Engineer: The target is a thioesterase from Xanthomonadales, or possibly one domain of it: MTIRDRRAVHNHLGTVHAIALCAMAELAAGLLAEAGLPAAMRWIPRGMSVEYLAKARGRMRATATFAEPPRVAAEGYTLPVEVVVVDPAGTAVLHARIAMWVSPRPRLGG

The starting binder is a nanobody: EVQLVESGGGLVQPGGSLRLSCAASGVDTSTSVMGWFRQAPGKGREFVATHRRIGSGTRTNYADSVKGRFTISRDNAGNSVYLQMNSLRAEDTAVYYCLFLDLEDIDVSDDNEYWGQGTQVTVSS

Structure prediction before any mutation:
Amino acid sequence: MTIRDRRAVHNHLGTVHAIALCAMAELAAGLLAEAGLPAAMRWIPRGMSVEYLAKARGRMRATATFAEPPRVAAEGYTLPVEVVVVDPAGTAVLHARIAMWVSPRPRLGG
Amino acid sequence: EVQLVESGGGLVQPGGSLRLSCAASGVDTSTSVMGWFRQAPGKGREFVATHRRIGSGTRTNYADSVKGRFTISRDNAGNSVYLQMNSLRAEDTAVYYCLFLDLEDIDVSDDNEYWGQGTQVTVSS
Repeated sequence: MTIRDRRAVHNHLGTVHAIALCAMAELAAGLLAEAGLPAAMRWIPRGMSVEYLAKARGRMRATATFAEPPRVAAEGYTLPVEVVVVDPAGTAVLHARIAMWVSPRPRLGG
Repeated sequence: EVQLVESGGGLVQPGGSLRLSCAASGVDTSTSVMGWFRQAPGKGREFVATHRRIGSGTRTNYADSVKGRFTISRDNAGNSVYLQMNSLRAEDTAVYYCLFLDLEDIDVSDDNEYWGQGTQVTVSS
């Protein structure tokens, strides 16, 4: 069971930690998209939602997965990416959902 | 060693503009967050804005109190971050600190964050 932690960040150190966790989650999602999307498709990140699950301490590890299979498409579509960030004990500290906008690459030669 | 050099602070009248700059040296900035916090007299240091690159795009975040007035940007090399501050108000008076977060080895301790020495912004008639 995951308990949502809605505690406000009360000082700048807590805010810095939250910024770092969100940034590493989005980096992991970007790496997943770069490796996993078909070559004909490009991506940009759009919406991001974040749930803080536990206090973060130590080295963090982010794991990103596609919420649905990526595909080649003639039009743009939203591809959600789920990210879980865990501490060294394997405790989930953050869950993020990133809405990638996936669209066909523009023609290069025209 | 990471070094951050802020500049661009000063005295400005309400409604005026300033542009802050922060140059980072001593690190690879390709996978980093850069941003700004500020500290008003008698208050704690508070978030202002952050910038990071994500694929071909960027992610910026702003404190609610500065949205629509402040714009964070970063040079092409990623070594410098800028804060364009428009429509300044007395409540924006503070020392502004540059933040650098290295994302290559995230340890949620003191090892990933670096701070500049600050630049004073004063908004007064």

Where does it sit?

Analyst: Mostly on the target's helical stretch from His12 to Leu27, reaching the strand from Trp43 to Met48 and the loop from Ala56 to Met60. Numbering is sequential along each chain, with no antibody scheme. Every structure and binding effect here is computed, not measured.

Engineer: The first candidate has Arg59→Lys in CDR2 and Asp105→Gly in CDR3. Binder Arg59 forms a salt bridge with target Glu26 and hydrogen-bonds to target Arg46's backbone. Asp105 pairs with the target's own Arg59. What happens?

Analyst: Predicted binding is much weaker. Lys59 only grazes target Met1 and Glu26, Gly105 has no lasting contact, and binder Ile54 leaves target Trp43 and Pro45. Either edit could be responsible, so the start remains the parent sequence.

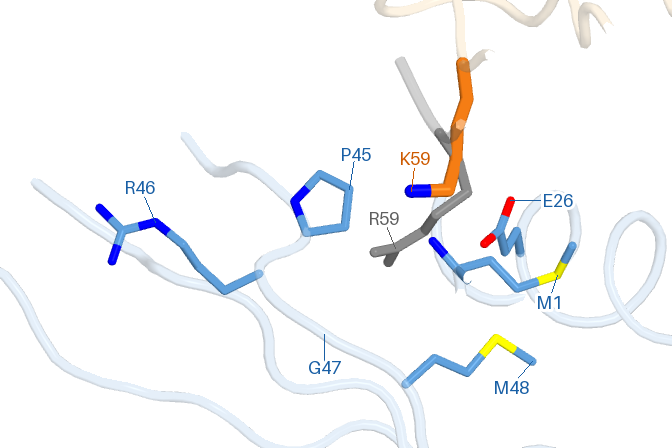
Arg59→Lys near target Glu26 and Arg46, with the old side chain gray, the new one orange and target residues blue. Here and below, any dashes link polar atoms that lie close in one sampled model; the description keeps to bonds found in a majority of the models.

Engineer: What about Ser56→Asp in CDR2 with Leu103→Tyr in CDR3? Ser56 brushes target Trp43 and Ile44, and Leu103 rests on target Ala23.

Analyst: The pair is predicted to be tolerated, with no real gain, and is not kept. Asp56 makes no stable contact, while Tyr103 covers target Ala23 and Leu27. There seems to be room for a ring there.

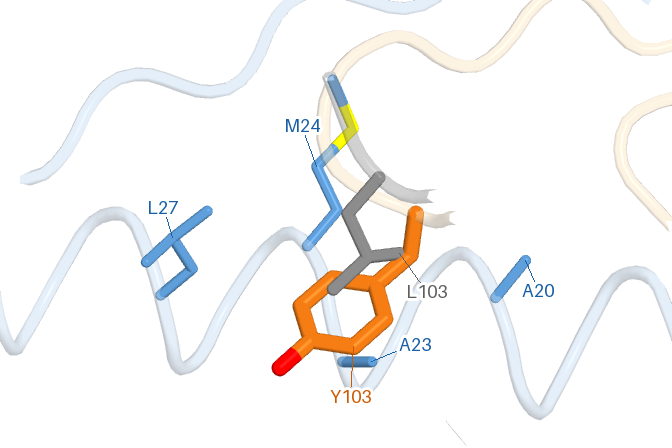
Leu103→Tyr beside target Ala23 and Leu27.

Engineer: And Ile54→Asp in CDR2 with Asp107→Asn in CDR3? Ile54 lies against target Glu26, Trp43 and Pro45, and Asp107 against target Gly58 and Arg59.

Analyst: Predicted affinity is far lower. No reliable pose emerges, so the new contacts are unknown. A carboxylate may suit neither the nonpolar patch nor nearby target Glu26, but Asn107 could contribute too.

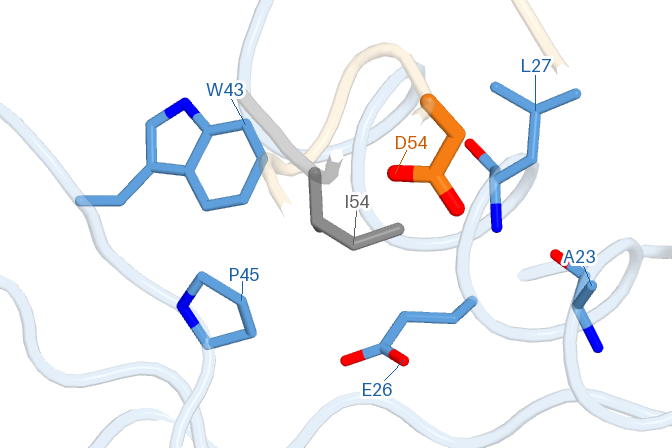
Ile54→Asp, laid onto the parent's pose, near target Glu26, Trp43 and Pro45.

Engineer: Ser109 in CDR3 has no consistent contact with the target. What does Ser109→Asp do?

Analyst: Predicted binding is stronger, and this becomes the parent sequence. Asp109 hydrogen-bonds to target Gly58's backbone, which may steady the loop. Binder Val33 and Ile106 also gain contact with target Ile19 and Ala20, respectively.

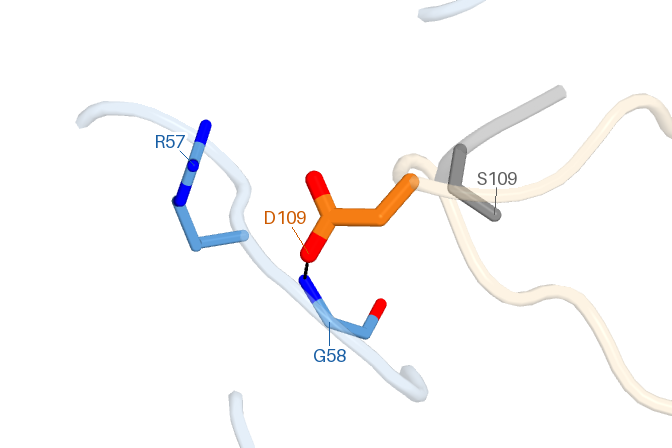
Ser109→Asp beside target Arg57 and Gly58.

Engineer: Take Arg52→Leu in CDR2 with Asp109→Leu. Arg52 leans on target Ala23 and pairs with Glu26, and Asp109 has that bond to target Gly58.

Analyst: Together they are predicted to be very damaging. Leu52 touches target Ala23 and Glu26 without a salt bridge, and Leu109 only skims target Ala56 and Gly58. Binder Ile54 slips from target Trp43 and Pro45 to Leu27. Both edits remove polar interactions, so either may matter.

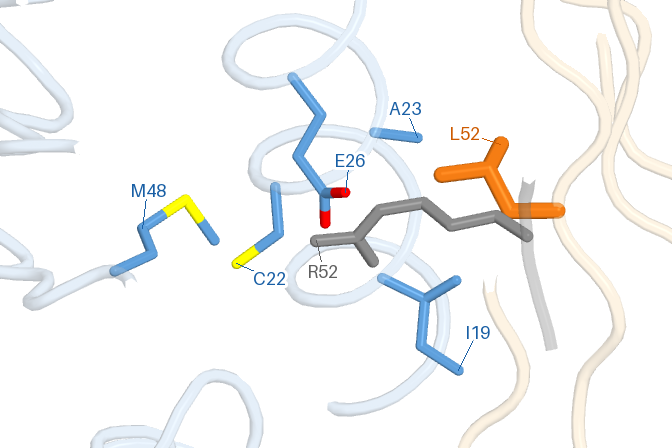
Arg52→Leu near target Ala23 and Glu26.

Engineer: How does Arg59→Gln fare alone, given the arginine's links to target Glu26 and Arg46?

Analyst: Predicted affinity drops a long way. Gln59 hardly reaches target Glu26, and both links are gone. Arginine's long, charged side chain, with its forked hydrogen-bonding tip, probably ties helix to strand in a way glutamine cannot.

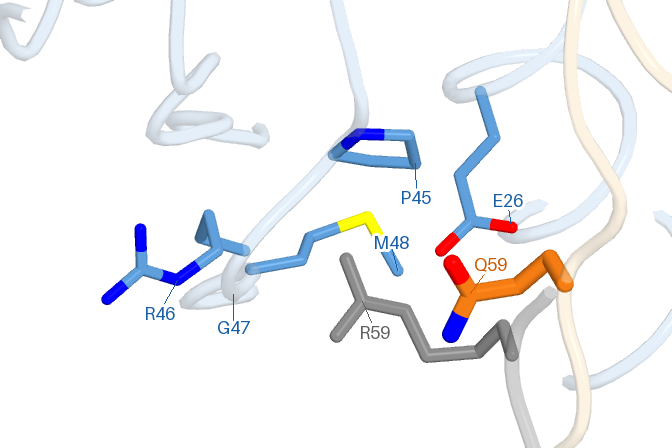
Arg59→Gln near target Glu26 and Arg46.

Engineer: And Arg52→Ser alone, replacing the residue on target Ala23 and Glu26?

Analyst: Much weaker binding is predicted. Ser52 holds no contact, binder Thr31 loses target Leu27, and binder Ile54 again leaves the strand. Serine likely lacks both the reach and the charge for this spot.

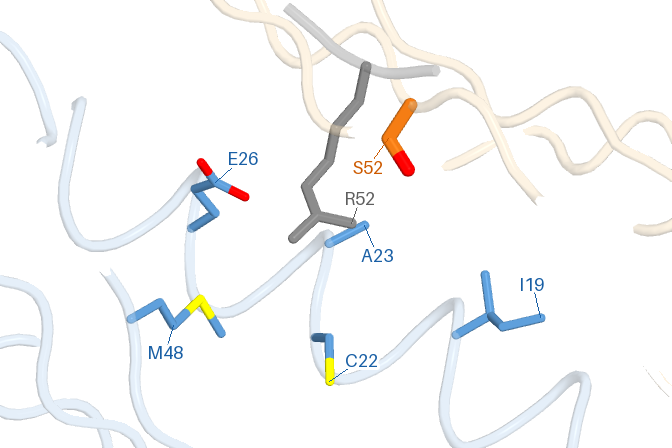
Arg52→Ser near target Ala23 and Glu26.

Engineer: Asp105 has its salt bridge with target Arg59. What comes of Asp105→Glu?

Analyst: Predicted affinity is about the same, and the parent sequence stays. Glu105 keeps the bridge and also lies along that arginine, whose flexibility presumably accommodates the longer acid.

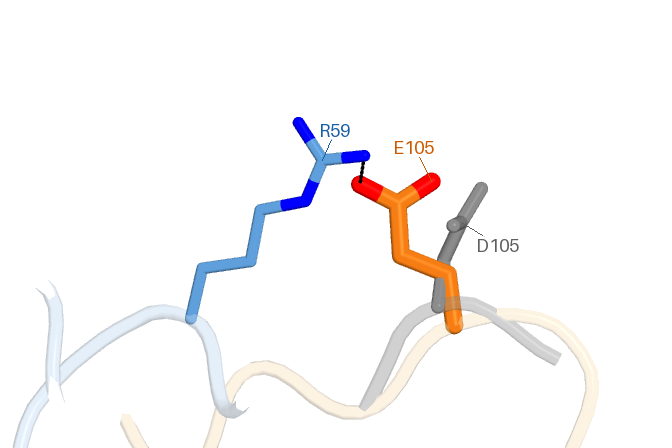
Asp105→Glu beside target Arg59.

Engineer: What about Arg52→Lys with Leu103→Phe? Arg52 meets target Ala23 and Glu26, and Leu103 now touches target Ala23 and Leu27.

Analyst: Predicted binding is weaker. Both new residues keep those contacts, salt bridge included. However, binder Ile54 loses target Trp43 and Pro45, and binder Arg59 loses its bond to target Arg46. CDR2 may be seated differently, though neither edit is isolated.

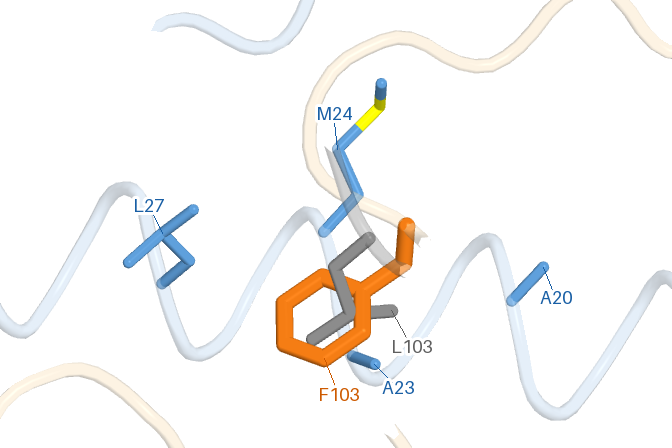
Leu103→Phe beside target Ala23 and Leu27.

Engineer: Suppose the same arginine, on target Ala23 and Glu26, takes Arg52→Phe alone?

Analyst: That is predicted to be damaging, though less so than serine. Phe52 spreads over target Ala23, Glu26 and Leu27. Its bulk may partly make up for the missing salt bridge.

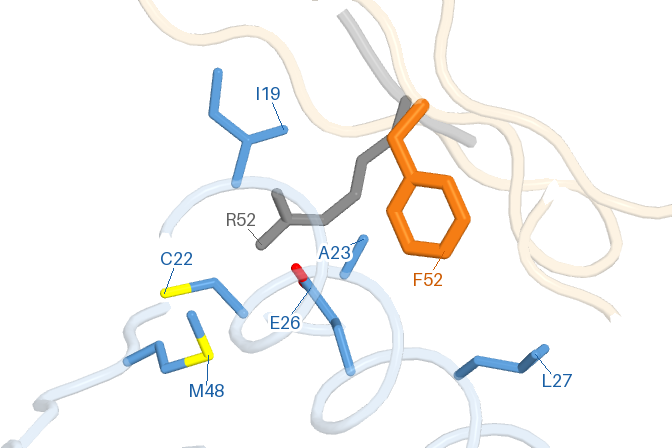
Arg52→Phe near target Ala23, Glu26 and Leu27.

Engineer: Consider Leu101→Ile with Val108→Phe, both in CDR3. Leu101 touches target Val16, Ile19 and Ala20. Val108 touches target His17, Ala56, Arg57 and Gly58, with backbone hydrogen bonds to His17 and Gly58.

Analyst: The pair is predicted to be advantageous and becomes the parent sequence. Ile101 keeps target Ile19 and Ala20. Phe108 nestles among target His17, Ala20, Leu21, Ala56 and Met60, retaining the Gly58 bond. Binder Asp107 gains a bond to target Arg59's backbone, while Asp109 loses its own to Gly58. The ring plausibly fills a largely nonpolar hollow, but the credit belongs to the pair.

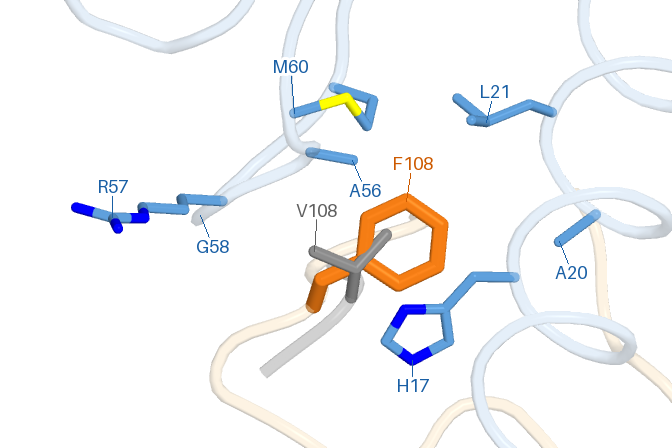
Val108→Phe among target His17, Ala20, Leu21, Ala56 and Met60.

Engineer: On this parent, binder Arg59 still engages target Glu26 and Arg46. What does Arg59→Ser do?

Analyst: Predicted affinity is much lower. Ser59 makes only glancing contact with target Glu26, and binder Ile54 comes off the strand. Like the other replacements, it apparently cannot span what arginine does.

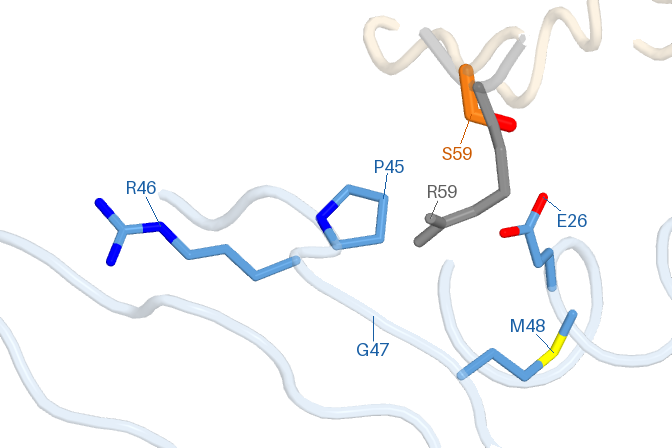
Arg59→Ser near target Glu26 and Arg46.

Engineer: And Asp105→Asn, at the salt bridge with target Arg59?

Analyst: It is predicted to be tolerated, and the parent sequence is unchanged. Asn105 only brushes that arginine, so the bridge seems to add little, perhaps because water competes for both charges.

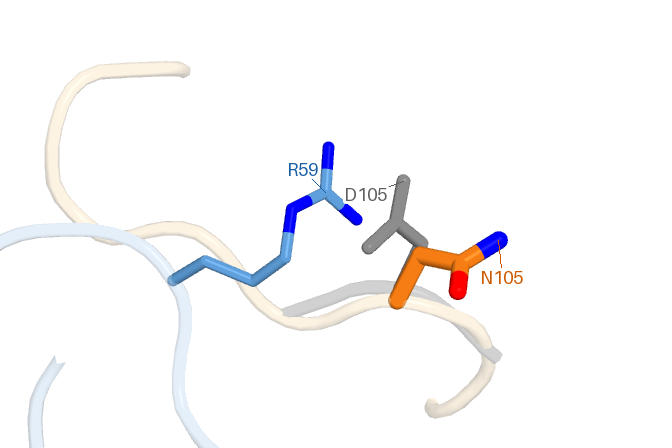
Asp105→Asn beside target Arg59.

Engineer: How about Gly55→Leu in CDR2 with Glu113→Ile in CDR3? Gly55 grazes target Trp43, and Glu113 rests on target Val16.

Analyst: Predicted binding comes out weaker. Ile113 stays on target Val16, and Leu55 reaches target Leu27, Gly30 and Leu31. Binder Ile54 trades target Trp43 and Pro45 for Ala23 and Leu27. The leucine may displace the loop, though this pair alone cannot show that.

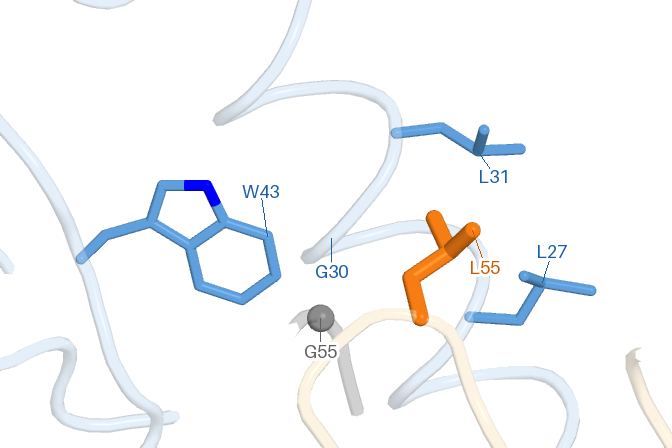
Gly55→Leu near target Leu27, Gly30, Leu31 and Trp43.

Engineer: What of Gly55→Ser with Phe108→Trp? Gly55 is beside target Trp43, and Phe108 sits between target His17, Leu21 and Met60.

Analyst: Predicted affinity is far lower. Ser55 lightly touches target Leu27, while binder Ile54 and Arg59 lose their hold on the strand. Trp108 gains target Arg57 but loses Leu21. The larger ring may fit poorly, the loop may need glycine, or both.

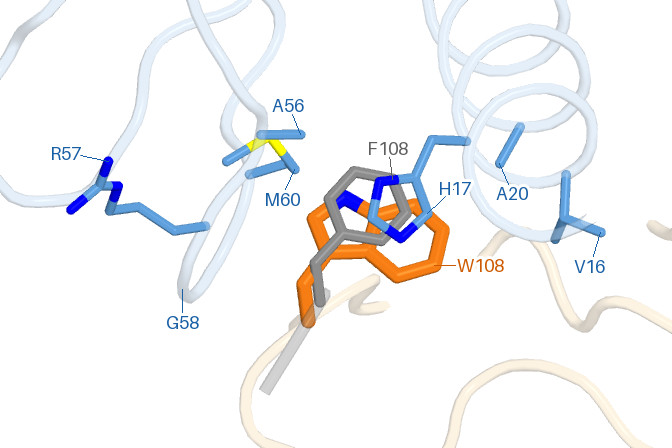
Phe108→Trp among target His17, Ala20, Arg57 and Met60.

Engineer: And Gly55→Trp with Asp109→Asn? The old residues just skim target Trp43 and Gly58, respectively.

Analyst: The combination is predicted to be severely damaging. Trp55 contacts target Gly30, Leu31, Glu34 and Trp43, while Asn109 stays marginal by target Arg57 and Gly58. Binder Ile54 loses target Glu26 and Trp43, suggesting that the ring crowds it out, though Asn109 may share the blame.

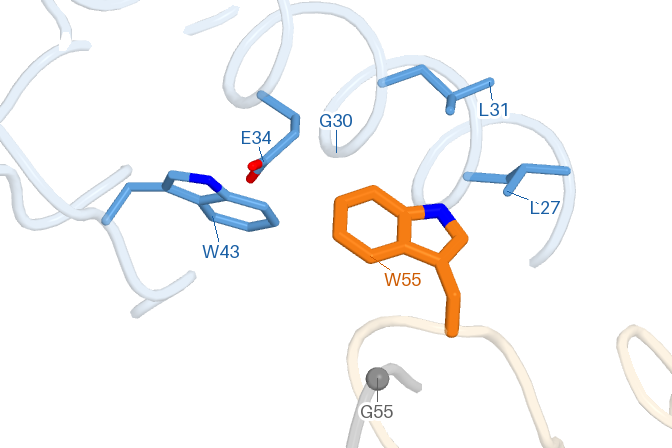
Gly55→Trp, with the old binder laid onto the new pose, near target Leu31, Glu34 and Trp43.

Engineer: Take Thr31→Asn in CDR1 with Asp105→Asn. Thr31 lies on target Leu27, and Asp105 pairs with target Arg59.

Analyst: Predicted binding is much weaker. Asn105 hydrogen-bonds to target Arg59, Asn31 scarcely meets target Leu27, and binder Ile54 and Arg59 lose their strand contacts. Since Asp105→Asn alone is tolerated, Thr31→Asn is the likely cause, perhaps because threonine's methyl group suits leucine better than an amide does.

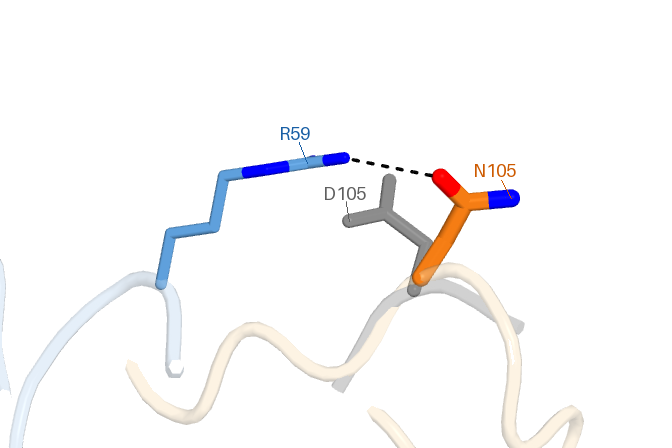
Asp105→Asn next to target Arg59.

Engineer: What does Gly55→Leu do by itself, where glycine grazes target Trp43?

Analyst: Predicted affinity is lower, so this edit needs no help from Glu113→Ile to do harm. Leu55 again meets target Leu27, Gly30 and Leu31, but binder Ile54 loses target Trp43 and Pro45, and binder Arg59 its bond to target Arg46. Glycine probably permits a loop shape that side chains disturb.

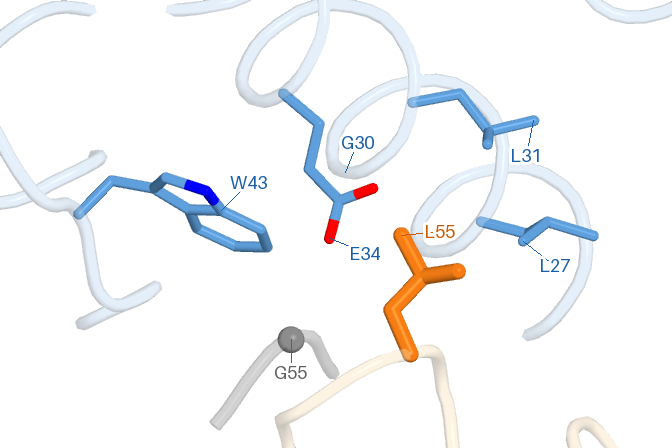
Gly55→Leu near target Leu27, Gly30, Leu31, Glu34 and Trp43.

Engineer: Which design comes out best overall?

Analyst: The one carrying Ser109→Asp, Leu101→Ile and Val108→Phe. Its predicted binding is stronger than the start's, and its interface is modelled with confidence: EVQLVESGGGLVQPGGSLRLSCAASGVDTSTSVMGWFRQAPGKGREFVATHRRIGSGTRTNYADSVKGRFTISRDNAGNSVYLQMNSLRAEDTAVYYCLFIDLEDIDFDDDNEYWGQGTQVTVSS

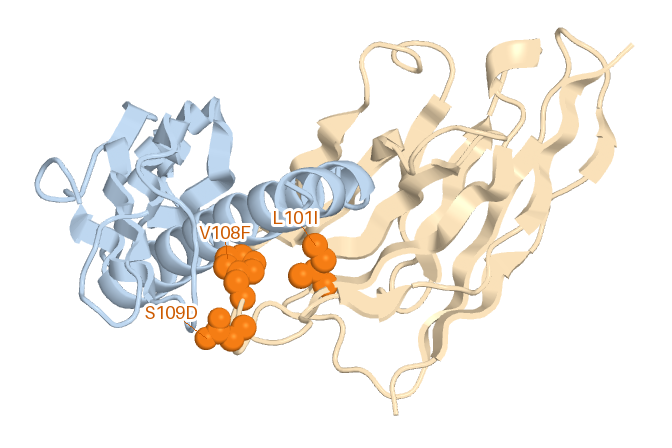
The whole final complex, target pale blue and binder pale orange, with side chains that differ from the start as orange spheres.

Engineer: So what does this target want from a binder?

Analyst: The predictions favor nonpolar cover on its helix and arginines at its Glu26. Binder framework residues Phe37, Arg45, Phe47 and Trp115, none of them varied, cover the target from His12 to Ile19. In CDR2, keep Arg52 and Arg59 for their reach and charge, nonpolar Ile54 against target Trp43 and Pro45, and glycine at 55. In CDR1, Thr31 appears to suit target Leu27.

In CDR3, the predictions favor Ile101 together with Phe108, whose ring sits by target Leu21 and Met60, and aspartate over serine at 109. Binder Ile106 and Phe108 hold the target loop through backbone hydrogen bonds. Position 105 accepts aspartate, glutamate or asparagine, and 103 seems to allow tyrosine.

Avoid replacing either CDR2 arginine or adding bulk at 55, and treat Asp54 and Trp108 as suspect, although each appears only in a pair. Extra contact with the target helix does not pay in these predictions when CDR2 loses its hold on the strand.